# Reading an antibody interface on a Streptomyces regulator

The starting design is an antibody Fv that sits across two patches of a predicted transcriptional regulator from Streptomyces.

Target: MNARRSRSPGGLEREVIACLAAAGDPRTASEVQAELGDGLAYNTVLTALSRLYVKGVLQRSPRGRAFAYRLAGGGAVDAEAAVTAHRMRMLLEAGKDRTSVLARFVGSLDEETEILLRALLDESERQDKP

Starting design: VH: QVQLVQSGAEVKKPGSSVKVSCKASGYIFTNYSIHWVRQAPGQGLEWMGEIILLMGKTDYNQRFKGRVTITADESTSTAYMELSSLRSEDTAVYYCARMGADSGYDSPIWGQGTLVTVSS VL: DIVMTQTPLSLSVTPGQPASISCRSSQSLLDEDGYSALHWYLQKPGQSPQLLIYEASNRASGVPDRFSGSGSGTDFTLKISRVEAEDVGVYYCMQSLEDPYTFGQGTKLEIK

Modelled complex:
């Protein structure tokens, strides 16, 4: 799928992450636009960068007339996991009945995933206690 | 600290022009688009256009085609909206805004509004 | 142009009671990455509009959690779980998917 065609949801965000990971140094929206190709509008790239910044996937710092963006840490794999987690939360919040959706989601998990989820929830509870 | 401050209210005659200023402070002016939105008395909000400051590119609502011009002066961190061939139905409060939807979600900012009254 | 239709246009609510505002677009607001380009603003009396919810369901910074947004595609809802006196004003949905950006007609919320 080339840059001038429709992407799957989150596809542009993944391309931006890959671009920044390969760059190894902070990049402006214009530089990312140039790297990803002629088919992308400036505002489209800036929106993707801004979303990733708000999610905490990217950091930014002033550079001349613009912000330069870089991965906040953990590399591309961690960045992609954060985007996926945010989209899961969006799906949960898009519906009318969060309890029913969660019940069906949990009911569909295999045993290994259920054990992992349980462990992660237990760990999260310990970290939230003062 | 981050703010958009607009020029004061104006009274204009039909057929004339108005130029509203919007001075930005507290952030990197060129990294965000500036949008213009108006609101006629007792009415809703109407988007007029935007400028992408880094590129100097403008986009306009076709309802205003030929009458609206959006510009900016980077040296003063000021955006401008000029509306020509004024009519009485152009009486409205005019806002400049750094809207969070397309240029960043880190802090949407609106100017205080500028009342433009068009009367004979 | 994408037409944004709000219902109701006026709402009178007893303090502490919930409120719900609907916004329907004439076409899908899903963008390339699957985000809904639908946002909610509140304009309090005598003030500039302020962002409440961006991209259908994300609360803007400083917005109380009694405000929530839901929906996708063409049908969206803003909910206030318990209305307070400070919530008085006009609520607008706005789409930013295509130029020109367009707003709903507004929903005026008043306290009974």
């Amino acid at each position: 799928m080339n840059a001038r065609r429709s992407r799957s949801p989150g596809g542009l965000e993944r391309e931006v992450i890959a671009c920044l990971a390969a760059a190894g140094d902070p990049r402006t929206a214009s530089e990312v636009q140039a790297e990803l190709g002629d088919g992308l509008a400036y505002n489209t790239v800036l929106t993707a960068l801004s979303r990733l910044y708000v999610k905490g996937v990217l950091q930014r710092s002033p550079r001349g007339r613009a912000f330069a963006y870089r991965l906040a840490g953990g590399g591309a794999v961690d960045a992609e996991a954060a985007v996926t987690a945010h989209r899961m939360r969006m799906l949960l919040e898009a519906g009318k009945d969060r309890t029913s959706v969660l019940a069906r989601f949990v009911g569909s998990l295999d045993e290994e995933t259920e054990i992992l989820l349980r462990a992660l929830l237990d760990e999260s509870e310990r970290q939230d206690k003062p | 600290q981050v703010q958009l401050v607009q020029s004061g209210a104006e009274v204009k005659k039909p057929g004339s022009s108005v130029k509203v200023s919007c001075k930005a402070s507290g952030y990197i002016f060129t990294n965000y688009s500036i949008h213009w939105v108006r609101q006629a008395p007792g009415q809703g909000l109407e988007w007029m256009g935007e400028i992408i400051l880094l590129m100097g590119k403008t986009d306009y609502n076709q309802r205003f085609k030929g009458r609206v011009t959006i510009t900016a002066d980077e040296s003063t961190s000021t955006a401008y909206m000029e509306l020509s061939s004024l009519r009485s139905e152009d009486t409205a409060v005019y806002y400049c805004a750094r809207m969070g939807a397309d240029s960043g979600y880190d802090s949407p900012i609106w100017g205080q509004g500028t009342l433009v009254t068009v009367s004979s | 142009d994408i037409v944004m239709t709000q219902t109701p246009l006026s709402l009178s609510v007893t303090p502490g009671q919930p409120a719900s505002i609907s916004c329907r677009s004439s076409q899908s607001l899903l963008d390339e990455d699957g985000y809904s380009a639908l946002h909610w603003y509140l304009q309090k009396p005598g003030q500039s509009p302020q962002l409440l919810i961006y991209e259908a369901s994300n609360r803007a910074s400083g917005v109380p959690d009694r405000f929530s947004g839901s929906g996708s595609g063409t049908d969206f809802t803003l909910k206030i779980s318990r209305v307070e006196a400070e919530d008085v004003g006009v609520y607008y949905c706005m789409q930013s998917l295509e130029d020109p950006y367009t707003f709903g007609q507004g929903t005026k919320l008043e306290i009974k």

All structures and outcomes here are computed rather than measured, so real binding may differ. Numbering is sequential along each chain. Binder residues are labelled heavy or light, and unlabelled residues belong to the target.

CDR-H1 lies against the target's strands and loop from R60 to F67, while CDR-H2 reaches R65 and Y42. CDR-L1 meets the start of a helix at G10–E13 and a largely basic helical surface around R51 and K55. This design is the current lead until a variant beats it.

## CDR-H1, CDR-H3 and CDR-L1

Following heavy T30→K and heavy N31→H, the binder is predicted to bind far less tightly. In the lead, heavy T30 packs against R65 and hydrogen-bonds to its backbone, while heavy N31 rests on F67. The variant has no reliable pose. Lysine beside R65 could be repelled, but this pair alone cannot separate the edits.

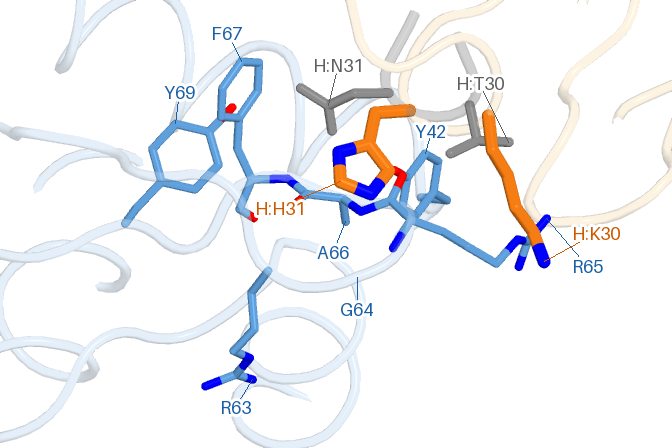
Heavy T30→K and N31→H overlaid on the lead's pose near R65 and F67, with old side chains gray, new ones orange and target residues blue. The close-ups each come from a single predicted structure, whose polar contacts are dashed; the description keeps to bonds found in a majority of the models.

Predicted binding after heavy Y105→H and light Y35→K is greatly reduced. Heavy Y105 only grazes T47 and R51, whereas light Y35 hydrogen-bonds to E13 and K55 and lies against E13, R51 and M90. The variant cannot be placed confidently. The light edit has more to disrupt, though either could contribute.

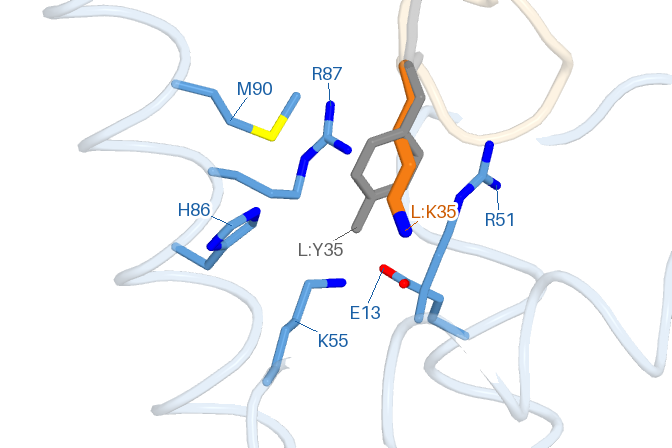
Light Y35→K overlaid on the lead's pose near E13, R51 and K55.

With heavy G104→Y, the binder likely ranks alongside the current lead in modelled binding, and the edit is dropped. Glycine brushes S50, and tyrosine finds no steady partner. Elsewhere, heavy N31 gains a hydrogen bond to the A66 backbone and light D33 loses one to G10, changes that may cancel.

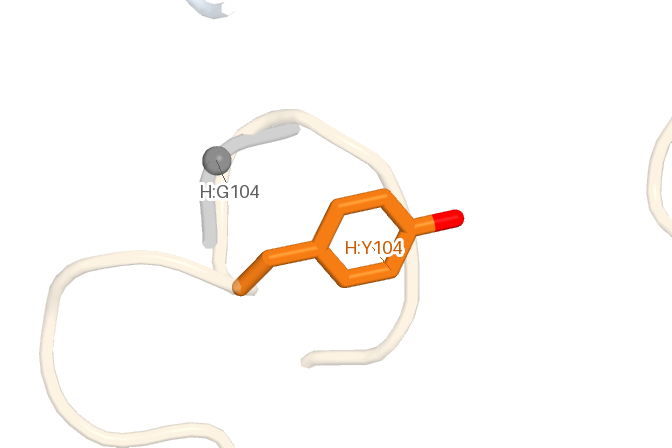
Heavy G104→Y, with the old binder laid onto the new pose and no target residue close enough to draw.

With heavy T30→D, the binder is expected to bind about as tightly, so the lead stands. Aspartate still lies against R65 but loses the hydrogen bond to its backbone. Either that bond matters little, or a negative charge near arginine makes up for it.

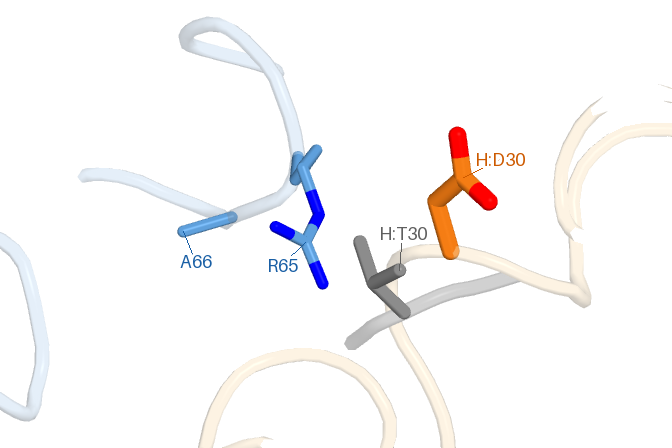
Heavy T30→D beside R65 and A66.

## The Y42 contact and the surface around R51

Heavy M55→V appears to impair predicted binding severely. Methionine leans on Y42, and with valine no dependable pose emerges. A short, β-branched side chain may be unable to reach the ring.

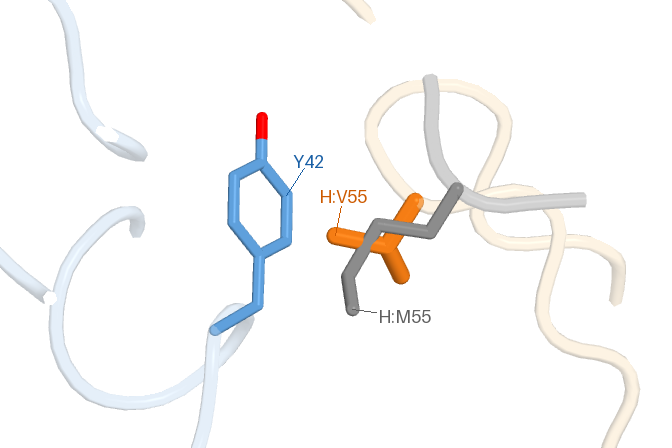
Heavy M55→V overlaid on the lead's pose beside Y42.

Following light Y35→G, the binder is expected to hold the target far less tightly. Glycine has nothing to replace the hydrogen bonds to E13 and K55 or the packing against R51 and M90, and the pose becomes uncertain. This suggests the tyrosine is an anchor.

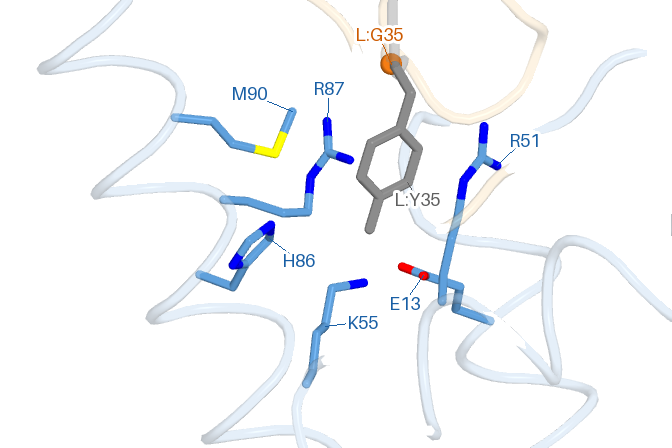
Light Y35→G overlaid on the lead's pose near E13, K55 and M90.

Computed binding after light Y35→K alone is sharply reduced. Again no convincing pose forms. Lysine could in principle pair with E13, but it removes the ring and brings positive charge toward R51 and K55. The earlier heavy Y105 edit is therefore not needed for a large loss.

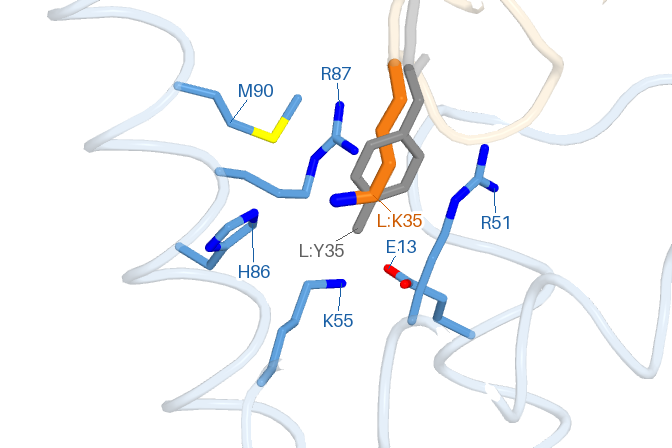
Light Y35→K overlaid on the lead's pose among E13, R51 and K55.

With light Y35→E, the binder is predicted to rank below the current lead, a milder loss than with glycine or lysine. Negative charge may suit R51 and K55 better without replacing the ring's packing. With no trustworthy pose, contacts cannot confirm that.

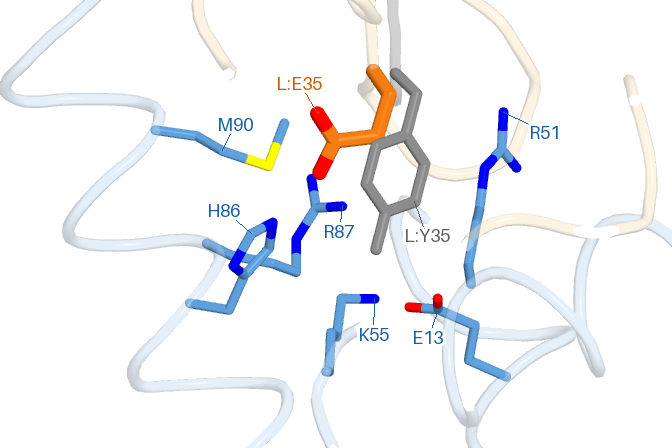
Light Y35→E overlaid on the lead's pose near R51, K55 and M90.

## The R65 loop and the target's helices

With heavy N31→H alone, the binder is predicted to bind more tightly and becomes the current lead. Asparagine touches only F67. Histidine nestles against P62, R65, A66 and F67 and hydrogen-bonds to the backbones of G64 and A66. A flat ring with polar nitrogens seems well matched to this loop, which points to heavy T30→K as the likely problem in the first variant.

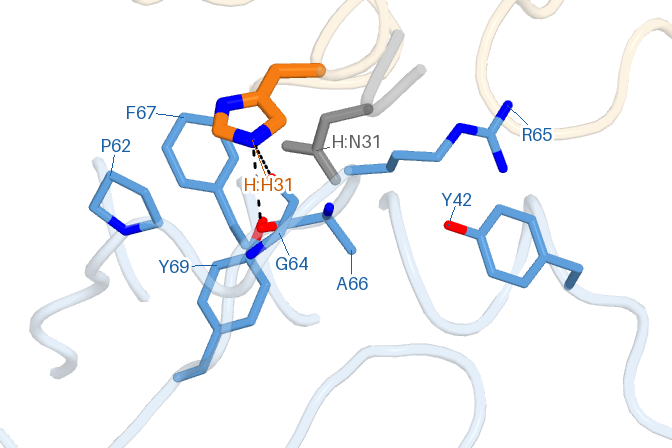
Heavy N31→H among P62, G64, R65, A66 and F67.

Light D33→W appears to weaken modelled binding drastically. Aspartate hydrogen-bonds to the backbone from G10 through E13, while the tryptophan variant has no reliable placement. The first turn of a helix exposes backbone NH groups that a small carboxylate can cap. That probably outweighs the like charge of E13, and a bulky indole cannot do the same job.

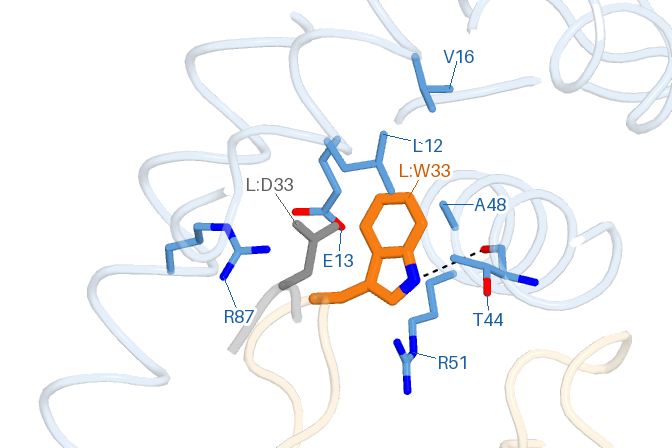
Light D33→W near L12, E13, R51 and R87.

Following heavy D102→H and light Y35→D, the binder is predicted to bind much less tightly. Heavy D102 touches L46 and hydrogen-bonds through its backbone to S50, and light Y35 bridges E13 and K55. The variant's pose is unresolved. Losing the tyrosine could be enough, so this says little about heavy D102.

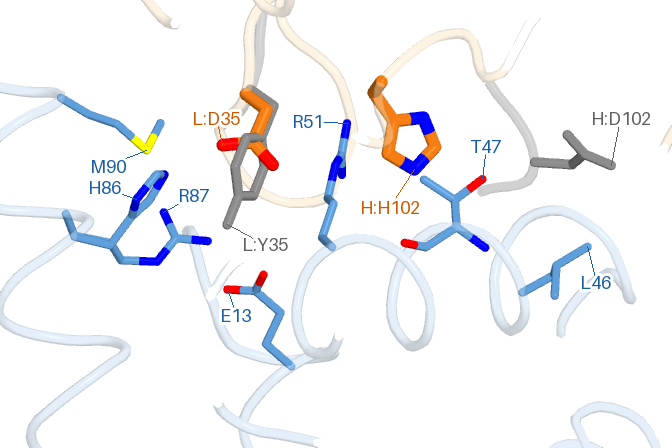
Heavy D102→H and light Y35→D overlaid on the lead's pose near L46, E13 and R51.

## CDR-H2 and CDR-L1

Predicted binding after heavy L54→E is improved, and the edit joins the current lead. Leucine lies against R65 and A66. Glutamate keeps the A66 contact and the backbone hydrogen bond to R65, and adds hydrogen bonds to S30 and Y42. Both it and heavy I52 now rest on Y42. The two target hydroxyls plausibly favor an acceptor over a plain hydrocarbon.

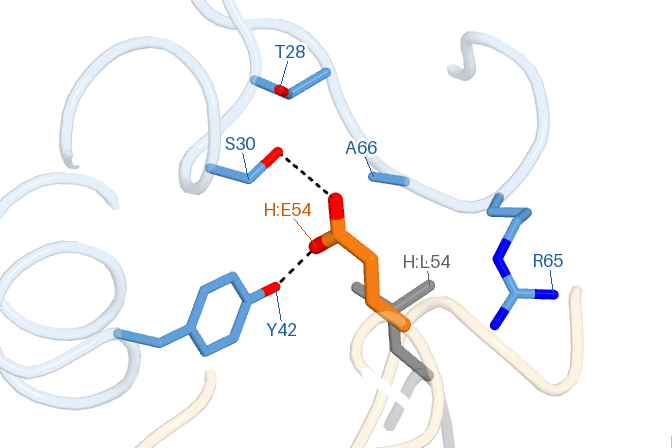
Heavy L54→E near S30, Y42, R65 and A66.

With heavy M55→Q and light E32→Q, the binder ranks above the current lead in computed binding, and both edits carry forward. Heavy Q55 preserves the Y42 contact and adds hydrogen bonds to target S30 and Q33. Unlike valine, it offers roughly methionine's reach with a polar tip. Light E32 by now only skims residues including R7 and L12, whereas light Q32 settles against L12. Neither edit can be credited alone.

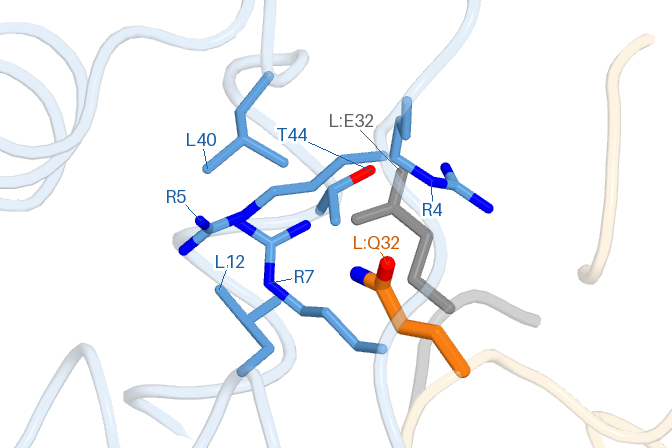
Light E32→Q near R7, L12 and T44.

With light Y35→L, the binder is expected to bind far more weakly. Leucine retains only the R51 contact, losing both hydrogen bonds and the packing against E13, K55, H86 and M90. Light Q32 also slips off L12. Hydrophobic bulk alone apparently cannot replace a ring tipped with a hydroxyl.

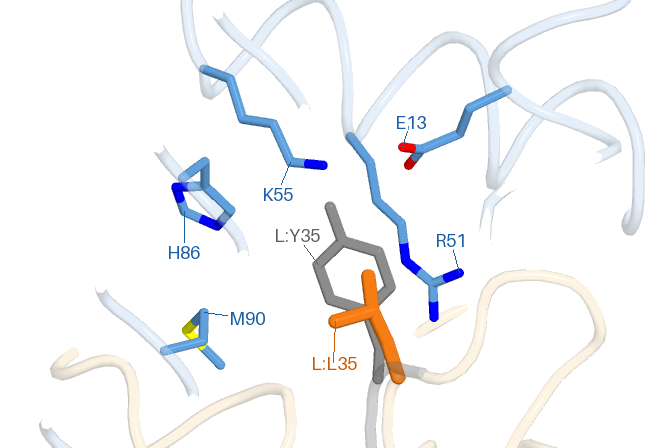
Light Y35→L among E13, R51, K55, H86 and M90.

Light Q32→D appears to have little effect on predicted binding, so glutamine stays. Aspartate gives up L12 and just brushes S8, P9 and G10, while heavy Y32 loses its hydrogen bond to R60. Neither lost contact seems essential.

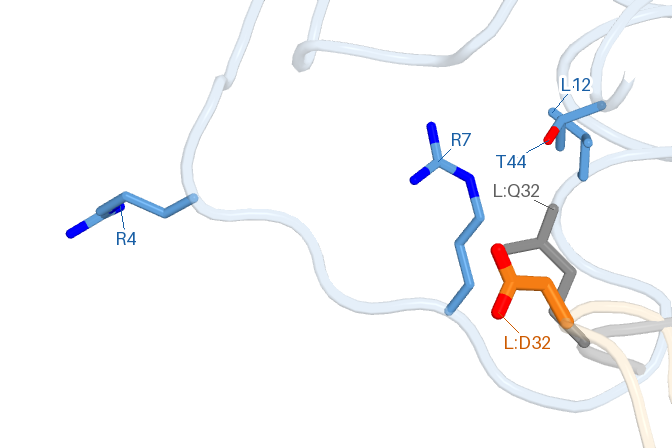
Light Q32→D near R4, R7, L12 and T44.

## CDR-H1 at R60 and F67

Following heavy Y32→I, the binder is predicted to bind less tightly. Tyrosine hydrogen-bonds to R60 and rests on F67, but isoleucine makes no lasting contact. Heavy H31 also loses its contacts with P62, G64 and R65. Since the previous variant tolerates losing the R60 bond, the ring's packing and support for its neighbor probably matter more.

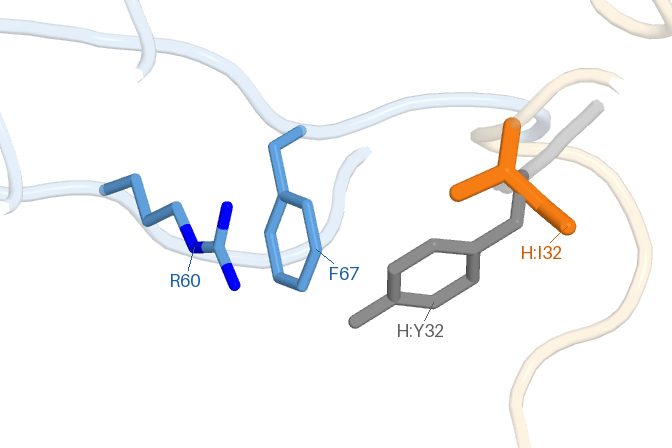
Heavy Y32→I beside R60 and F67.

## The whole interface

The best design carries heavy N31→H, heavy L54→E, heavy M55→Q and light E32→Q. It is predicted to bind far better than the start, with moderate confidence in the modelled interface.

Final design: VH: QVQLVQSGAEVKKPGSSVKVSCKASGYIFTHYSIHWVRQAPGQGLEWMGEIILEQGKTDYNQRFKGRVTITADESTSTAYMELSSLRSEDTAVYYCARMGADSGYDSPIWGQGTLVTVSS VL: DIVMTQTPLSLSVTPGQPASISCRSSQSLLDQDGYSALHWYLQKPGQSPQLLIYEASNRASGVPDRFSGSGSGTDFTLKISRVEAEDVGVYYCMQSLEDPYTFGQGTKLEIK

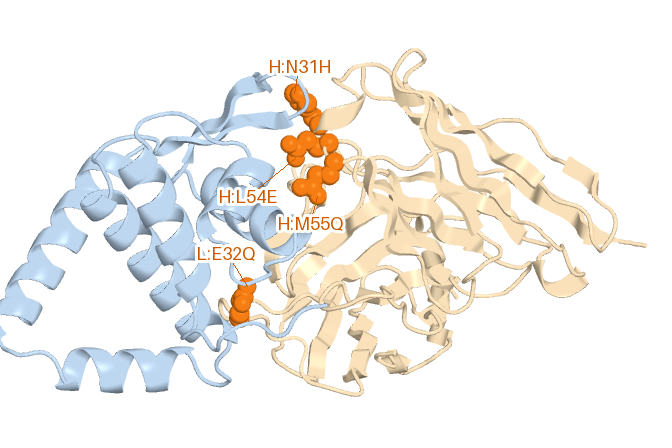
The final complex, with the target pale blue, the binder pale orange and side chains that differ from the start as orange spheres.

On the light chain, the predictions favor two anchors: aspartate at light 33 to cap the helix, and tyrosine at light 35 to combine packing with hydrogen bonds. Light 32 is more forgiving. On the heavy chain, they favor rings at heavy 31 and 32, histidine and tyrosine, against the R60–F67 segment, and long polar side chains at heavy 54 and 55 around S30 and Y42.

Acidic residues also meet the target's arginines, though no variant tests these pairs: light D31 and light E55 with R51, heavy D106 with R60, and heavy E74 with R65. The predictions argue against replacing light Y35, putting a bulky ring at light 33, using β-branched residues at heavy 32 or 55, and probably placing positive charge at heavy 30.